Shaping a nanobody against a Pseudomonas DUF7683 protein

A single valine, set in a helix of a DUF7683 domain-containing protein from Pseudomonas, lies beneath three aromatic rings of the starting nanobody. All structures and effects on binding described here come from a model, and none from an assay.

The target sequence is: MKYIIEAFDKKTEFLAFKVNLPDGYDSQLAQIMKWTLLPRGGEGYNMTMDQIAAIEVIAGRPFYDDAHIFQITSKA

The starting nanobody is: QVQLVESGGGLVQAGGSLRLSCAASGSGFIIEYVGWYRQAPGKQRDFLAVIQLGGSTVYADSVKGRFTISRDNAKNTAYLQMNSLKVEDTAVYYCAAIAIGLVRKFYWGQGTQVTVSS

This is the structural model for those sequences.
């Protein structure tokens, strides 16, 4: 499963940018997101600041800013 | 300004153990998350483990059951206990942290070498 962080501009609501997450962290992402079932693909999930911070550590770089709304999505 | 300093690396025989430390220095911040990474020569830097302020942890599958992350908030220090070490664990180990002071910022340590001999 491929996981992608999508950033939407707060004012326009358009997708502004994406961050691809490294492969192989399905169970870790499920733990952070508190998913009881792994995503099937296409679902978007809002994240809390604690969840964003944990995912930034997995990504190995910061991506958060206060001008965007962030979701984690999945693709098969 | 936060500085992260790793220590505890060195040479160890396969099957052995090492404990790495990541000490955060500075003032006026709270360490929200601490993570550990490693990088072998010619490879990309790999995530190993992360621990949040409240003690919740996440591990990469490759080290689950062998490595344990912990933190001592009074000392602003995180630890990586590495057991059952293998030659393939040879790498430079880096800590990283997300610290909140006036701004929220991601910090890297400078790394510590771990060498596992057969």
């Amino acid at each position: 499963m491929k996981y992608i962080i999508e950033a939407f501009d707060k004012k326009t609501e358009f997708l502004a940018f994406k961050v691809n997450l490294p492969d192989g962290y399905d169970s870790q992402l499920a733990q952070i997101m508190k998913w009881t079932l792994l995503p099937r693909g296409g679902e978007g999930y809002n994240m809390t600041m604690d969840q964003i911070a944990a995912i930034e550590v997995i990504a190995g770089r910061p991506f958060y800013d206060d001008a965007h709304i962030f979701q984690i999505t999945s693709k098969a | 300004q936060v500085q992260l300093v790793e220590s505890g690396g060195g040479l160890v025989q396969a099957g052995g153990s090492l404990r790495l430390s990541c000490a955060a220095s500075g003032s006026g911040f709270i360490i929200e998350y601490v993570g550990w990474y490693r990088q072998a020569p010619g490879k990309q830097r790999d995530f190993l483990a992360v621990i949040q302020l409240g003690g919740s942890t996440v591990y990469a599958d490759s080290v689950k059951g062998r490595f344990t992350i912990s933190r001592d908030n009074a000392k602003n220090t995180a630890y990586l206990q590495m057991n059952s070490l293998k030659v393939e664990d040879t790498a430079v180990y880096y800590c990283a942290a997300i610290a909140i002071g006036l701004v929220r910022k991601f910090y890297w340590g400078q790394g510590t070498q771990v060498t596992v001999s057969s």

Numbering is sequential along each chain, without an antibody scheme, and all mutations are in the binder. That valine is target Val57, and the rings are the binder's Tyr37, Phe47 and Phe106. Nearby, binder Tyr33 rests on target Ala53, and binder Arg104 forms a salt bridge with target Glu56. This design begins as the current lead.

The binder bearing valine 50 to isoleucine and tyrosine 59 to glycine is predicted to underperform the current lead. Neither CDR2 residue had a steady hold on the target, and the mutant cannot be placed reliably. Added bulk or a loosened backbone may be responsible, but the contacts do not say.

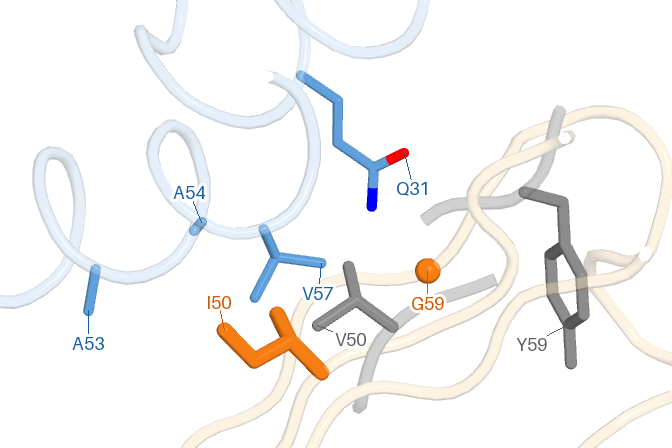
Valine 50 to isoleucine and tyrosine 59 to glycine near target Ala54 and Val57, with old side chains gray, new ones orange and target residues blue. Each close-up shows one of several predicted models, with close polar atoms joined by dashes; some don't hold up in repeat predictions, and the text doesn't count them.

For glycine 28 to serine with tyrosine 33 to arginine, both in CDR1, the computed verdict is a large loss. Gly28 made no lasting contact, whereas Tyr33 covered target Ala53, whose methyl group offers nothing to a charge. No dependable complex emerges.

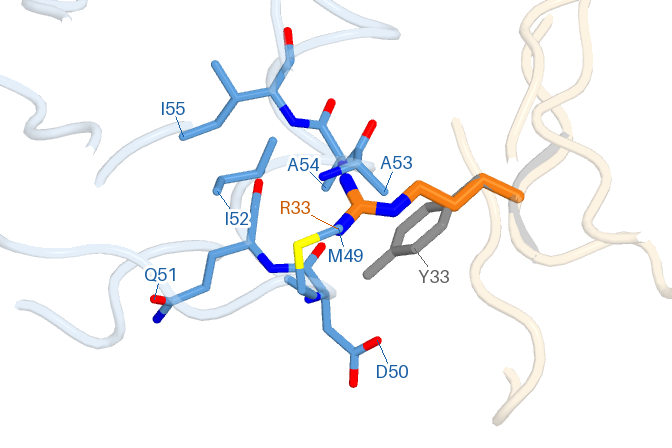
Tyrosine 33 to arginine, overlaid on the earlier pose, near target Asp50 and Ala53.

In short, tyrosine 33 to aspartate with glycine 35 to glutamate is predicted to be far worse. The original CDR1 residues touched target Ala53 and, faintly, Val57, and the mutant's position is uncertain. Two carboxylates probably suit neither this nonpolar patch nor its acidic neighbors.

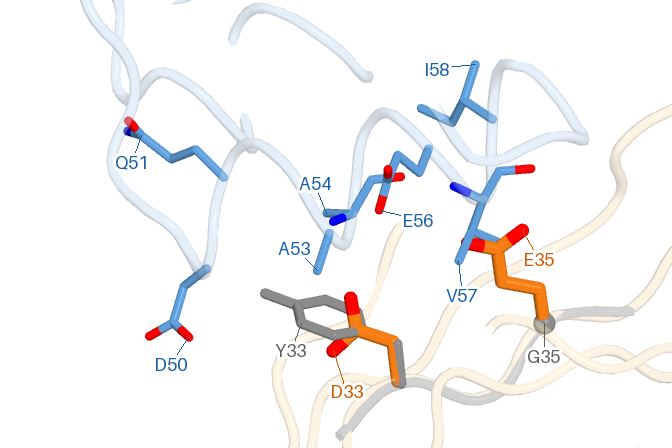
Tyrosine 33 to aspartate and glycine 35 to glutamate, overlaid on the earlier pose, near target Ala53 and Val57.

Relative to the current lead, arginine 104 to valine with phenylalanine 106 to glutamine makes the modelled interaction much weaker. CDR3 gives up both the charge that paired with target Glu56 and the ring that covered Val57 and Pro62. Either loss could explain why no clear binding mode remains.

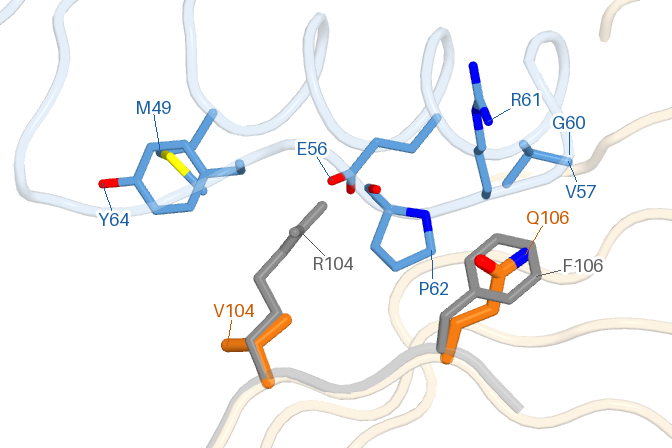
Arginine 104 to valine and phenylalanine 106 to glutamine, overlaid on the earlier pose, near target Glu56 and Pro62.

The binder bearing valine 58 to proline is expected to fall far behind. Val58 had no consistent target contact, yet the model can no longer settle the complex. Proline lacks an amide hydrogen and restricts the backbone, so it may distort this CDR2 strand.

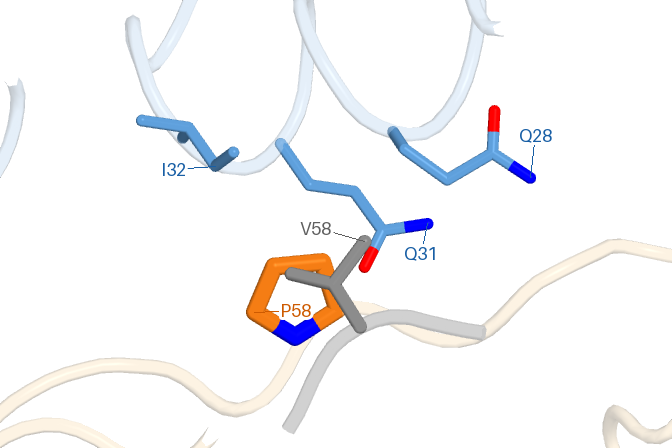
Valine 58 to proline near target Gln28, Gln31 and Ile32.

Glycine 35 to tyrosine with arginine 104 to phenylalanine draws a predicted verdict of heavy loss. One ring enters where glycine only grazed target Val57, and another replaces the partner of target Glu56. Crowding or the missing salt bridge could account for the unresolved placement.

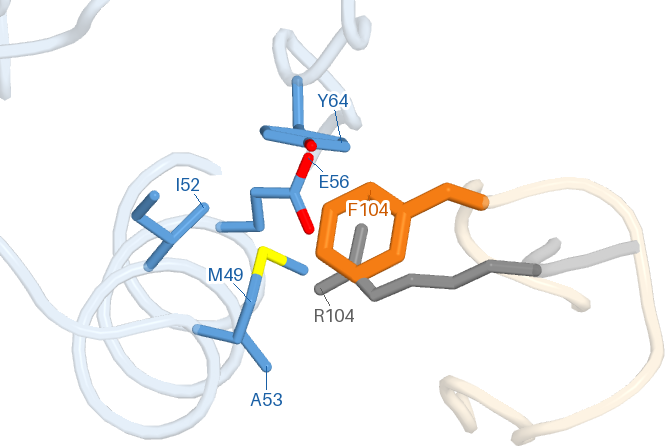
Arginine 104 to phenylalanine, overlaid on the earlier pose, near target Glu56 and Tyr64.

In a word, the prediction for valine 58 to isoleucine is better. Where valine made no regular contact, isoleucine lies against target Gln28 and Ile32. Its extra carbon plausibly helps CDR2 reach this second helix. The mutant becomes the current lead.

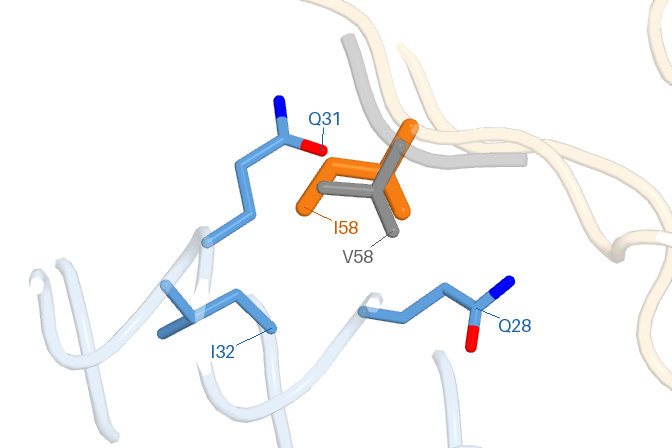
Valine 58 to isoleucine near target Gln28 and Ile32.

Tyrosine 33 to phenylalanine with isoleucine 58 to valine leaves the modelled interaction neither stronger nor weaker. In the current lead, Tyr33 hydrogen-bonds to the backbone of target Asp50 and touches Ala53, Ala54 and Val57. Phenylalanine loses that bond and Val57, while binder Gln52 gains a bond to Asp50, perhaps compensating. Valine now reaches the same target residues as isoleucine, so those contacts do not require the larger side chain. The lead is unchanged.

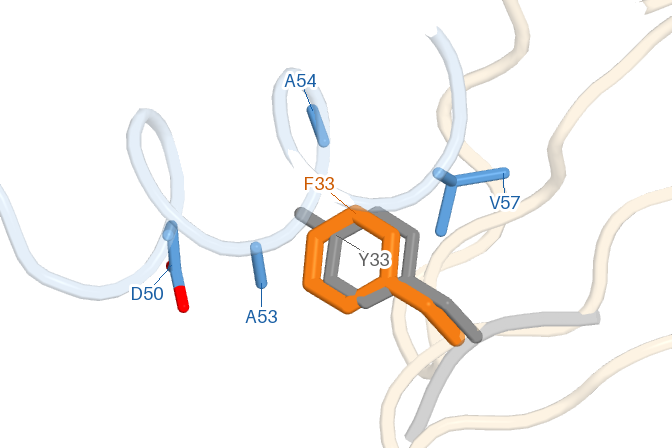
Tyrosine 33 to phenylalanine near target Asp50, Ala53 and Ala54.

The binder bearing tyrosine 33 to tryptophan and isoleucine 58 to phenylalanine is predicted to trail badly. Larger side chains replace those that met target Ala53 and Ile32, and no trustworthy arrangement is found. One or both may be too bulky for these helical surfaces.

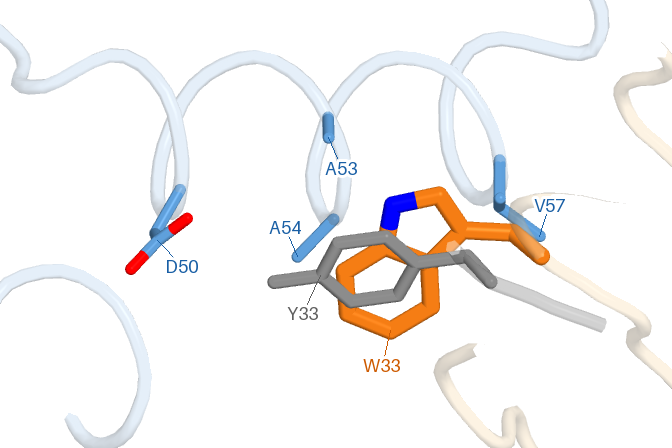
Tyrosine 33 to tryptophan near target Ala53, Ala54 and Val57.

Glycine 28 to serine with tyrosine 33 to arginine, now on the Ile58 background, receives a computed verdict of severe loss. Gly28 again has no stable contact to lose, while the tyrosine's bond to target Asp50 and its nonpolar contacts are at stake. The docking is indeterminate.

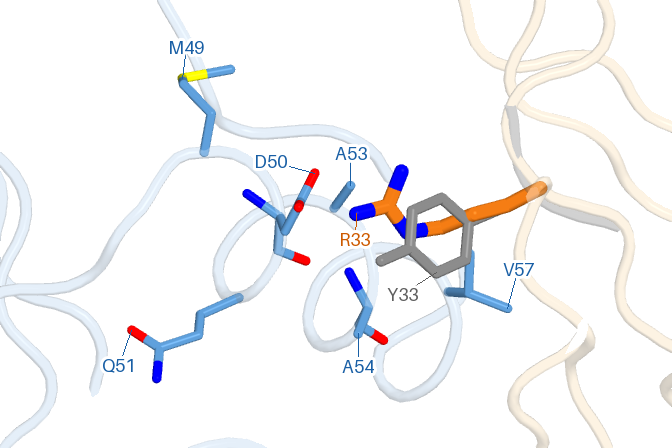
Tyrosine 33 to arginine, overlaid on the earlier pose, near target Asp50 and Val57.

Tyrosine 33 to arginine alone can be summed up as far worse in the model. With no convincing complex here either, arginine suffices to explain the paired results. Although target Asp50 is close, a long, charged side chain seems ill suited to the Ala53, Ala54 and Val57 surface that tyrosine covered.

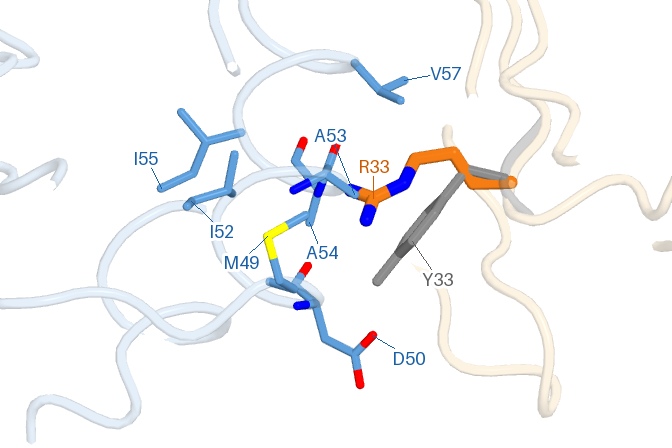
Tyrosine 33 to arginine, overlaid on the earlier pose, near target Ala53 and Ala54.

Relative to the current lead, tyrosine 33 to valine with threonine 57 to alanine makes the predicted interaction much stronger. Val33 keeps only target Ala53, and binder Ala57 preserves threonine's backbone hydrogen bond to target Gln31. Binder Gln52 now bonds to the backbone of target Asp50 and touches Ala54. Binder Ile98 shifts from target Val57 to Glu56, while Phe106 and Trp108 leave target Gly60. Smaller side chains may let the nanobody seat better, though neither mutation can be credited alone. Both pass into the new lead.

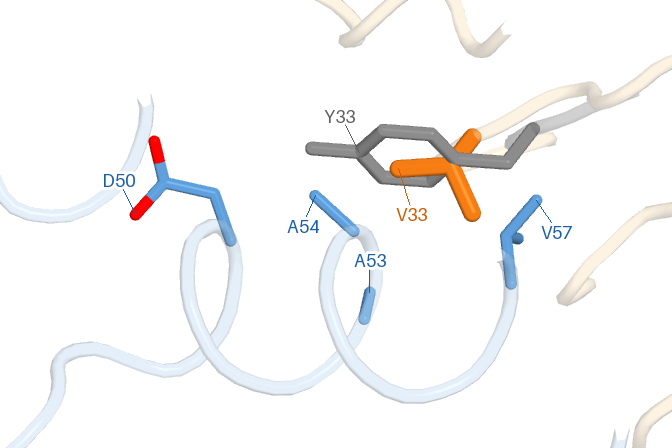
Tyrosine 33 to valine near target Asp50, Ala53 and Ala54.

The binder bearing glutamine 52 to tryptophan and isoleucine 58 to glutamine is expected to do far worse than the current lead. CDR2 trades the amide that bonded to target Asp50 for a large ring, and puts a polar group where isoleucine met target Gln28, Gln31 and Ile32. Either could underlie the poorly defined complex.

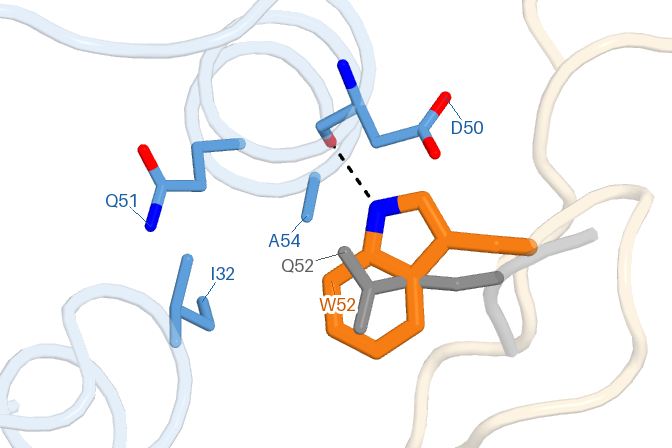
Glutamine 52 to tryptophan near target Asp50 and Ala54.

For isoleucine 58 to leucine with phenylalanine 106 to methionine, the modelled verdict is a loss. Leucine keeps target Gln28 and Ile32 but misses Gln31. Methionine retains the ring's contacts with target Val57, Arg61 and Pro62 and adds Gly60, while binder Tyr37, Ile98 and Arg104 each lose a contact and Val33 gains one. Shape may matter here as well as hydrophobicity.

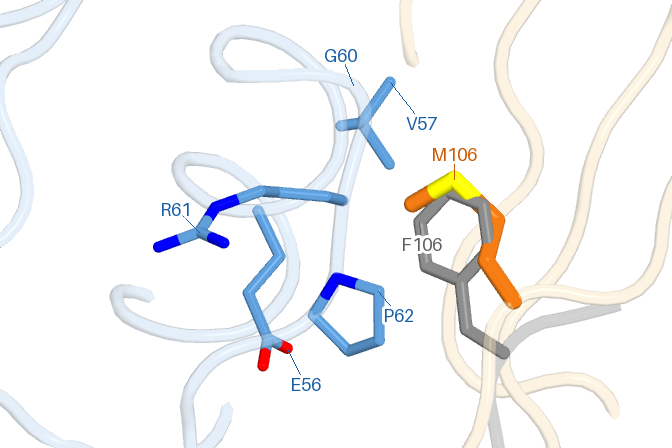
Phenylalanine 106 to methionine near target Val57, Arg61 and Pro62.

In a word, tyrosine 59 to phenylalanine with isoleucine 98 to threonine is predicted to be neutral. Position 59 bonds to target Gln28 through its backbone, which needs no hydroxyl. Ile98 leaned on target Ala53 and Glu56, whereas threonine only brushes Glu56, apparently at little cost. Neither mutation is kept.

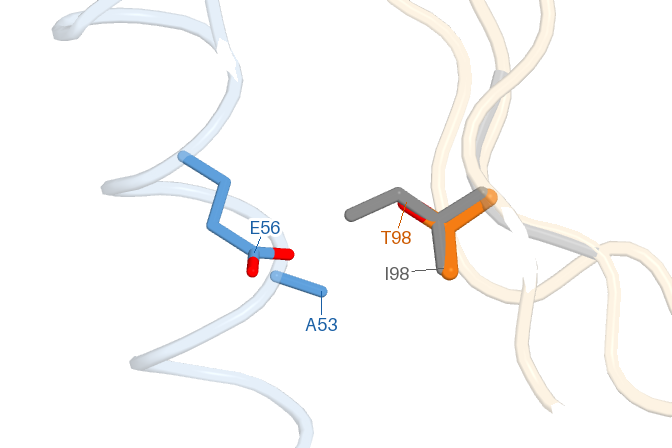
Isoleucine 98 to threonine near target Ala53 and Glu56.

Valine 33 to asparagine with glutamine 52 to serine makes the computed interaction much weaker. Asparagine still touches target Ala53, but brings a polar amide to a methyl group. Serine, probably too short, loses glutamine's hold on target Asp50 and Ala54. The backbone bond from binder Ala57 to target Gln31 also disappears.

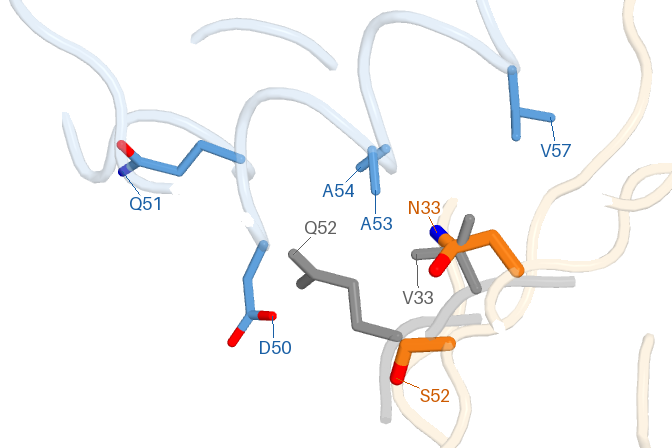
Valine 33 to asparagine and glutamine 52 to serine near target Asp50 and Ala53.

The binder bearing glutamate 32 to leucine and isoleucine 58 to valine is predicted to outperform the current lead. Leucine touches target Ala53 as glutamate did, and valine keeps target Gln28, Gln31 and Ile32. Binder Val33 gains target Ala54, while Arg104 loses target Met49. Removing a CDR1 charge near an acidic helix may help, though that mutation is not tested alone. This mutant becomes the lead.

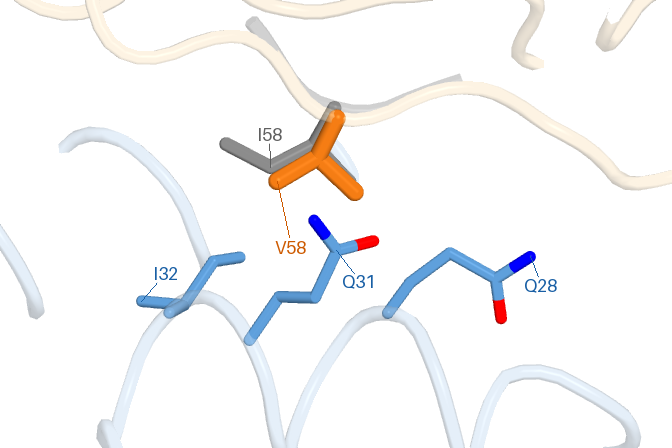
Isoleucine 58 to valine near target Gln28, Gln31 and Ile32.

Phenylalanine 106 to proline earns a predicted verdict of large loss. The aromatic ring spanned target Val57, Arg61 and Pro62, whereas proline reaches only Pro62. It probably leaves this surface uncovered and may also bend CDR3. The lead stands.

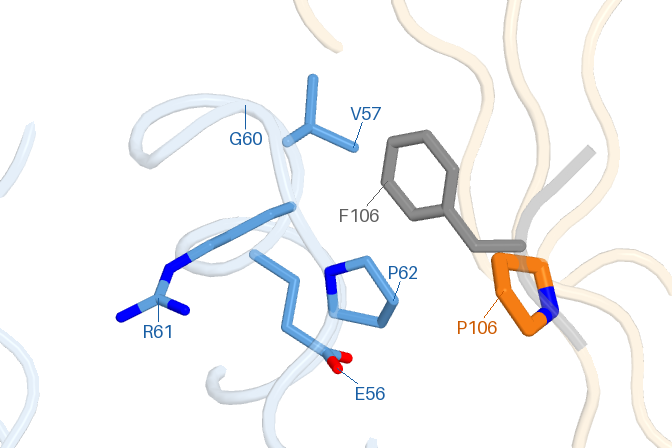
Phenylalanine 106 to proline near target Val57, Arg61 and Pro62.

The best design carries Leu32, Val33 and Ala57, with position 58 back at valine. It is confidently modelled and predicted to bind far better than the start.

Its sequence is: QVQLVESGGGLVQAGGSLRLSCAASGSGFIILVVGWYRQAPGKQRDFLAVIQLGGSAVYADSVKGRFTISRDNAKNTAYLQMNSLKVEDTAVYYCAAIAIGLVRKFYWGQGTQVTVSS

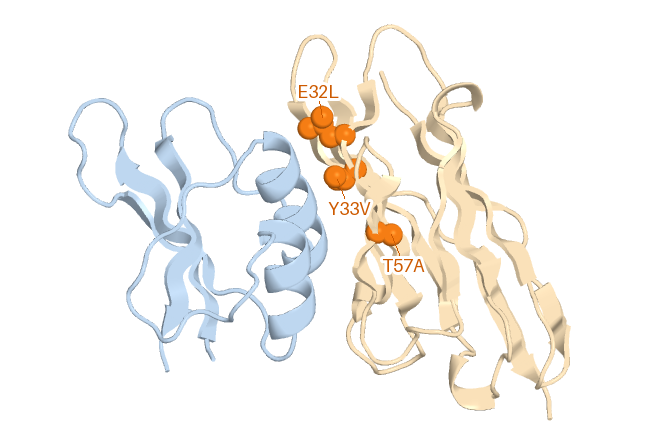
The final complex, with the target pale blue, the binder pale orange and side chains that differ from the start as orange spheres.

The predictions favor nonpolar cover for the central helix, with binder Leu32 and a compact Val33 over target Ala53, and Tyr37, Phe47, Val50 and Phe106 around target Val57. Polar partners flank this patch: binder Gln52 bonds to target Asp50, and Arg104 pairs with target Glu56, although neither is mutated alone. At the second helix, valine or isoleucine at binder position 58 suits target Ile32, while the backbone of binder Tyr59 and framework Asp61 bond to target Gln28.

The predictions most clearly disfavor arginine at binder position 33 and proline at 58 or 106. With the less certain evidence of paired mutations, they also discourage polar residues at 33, 58 and 106, replacement of Gln52 or Arg104, and added bulk at 33, 35 and 58.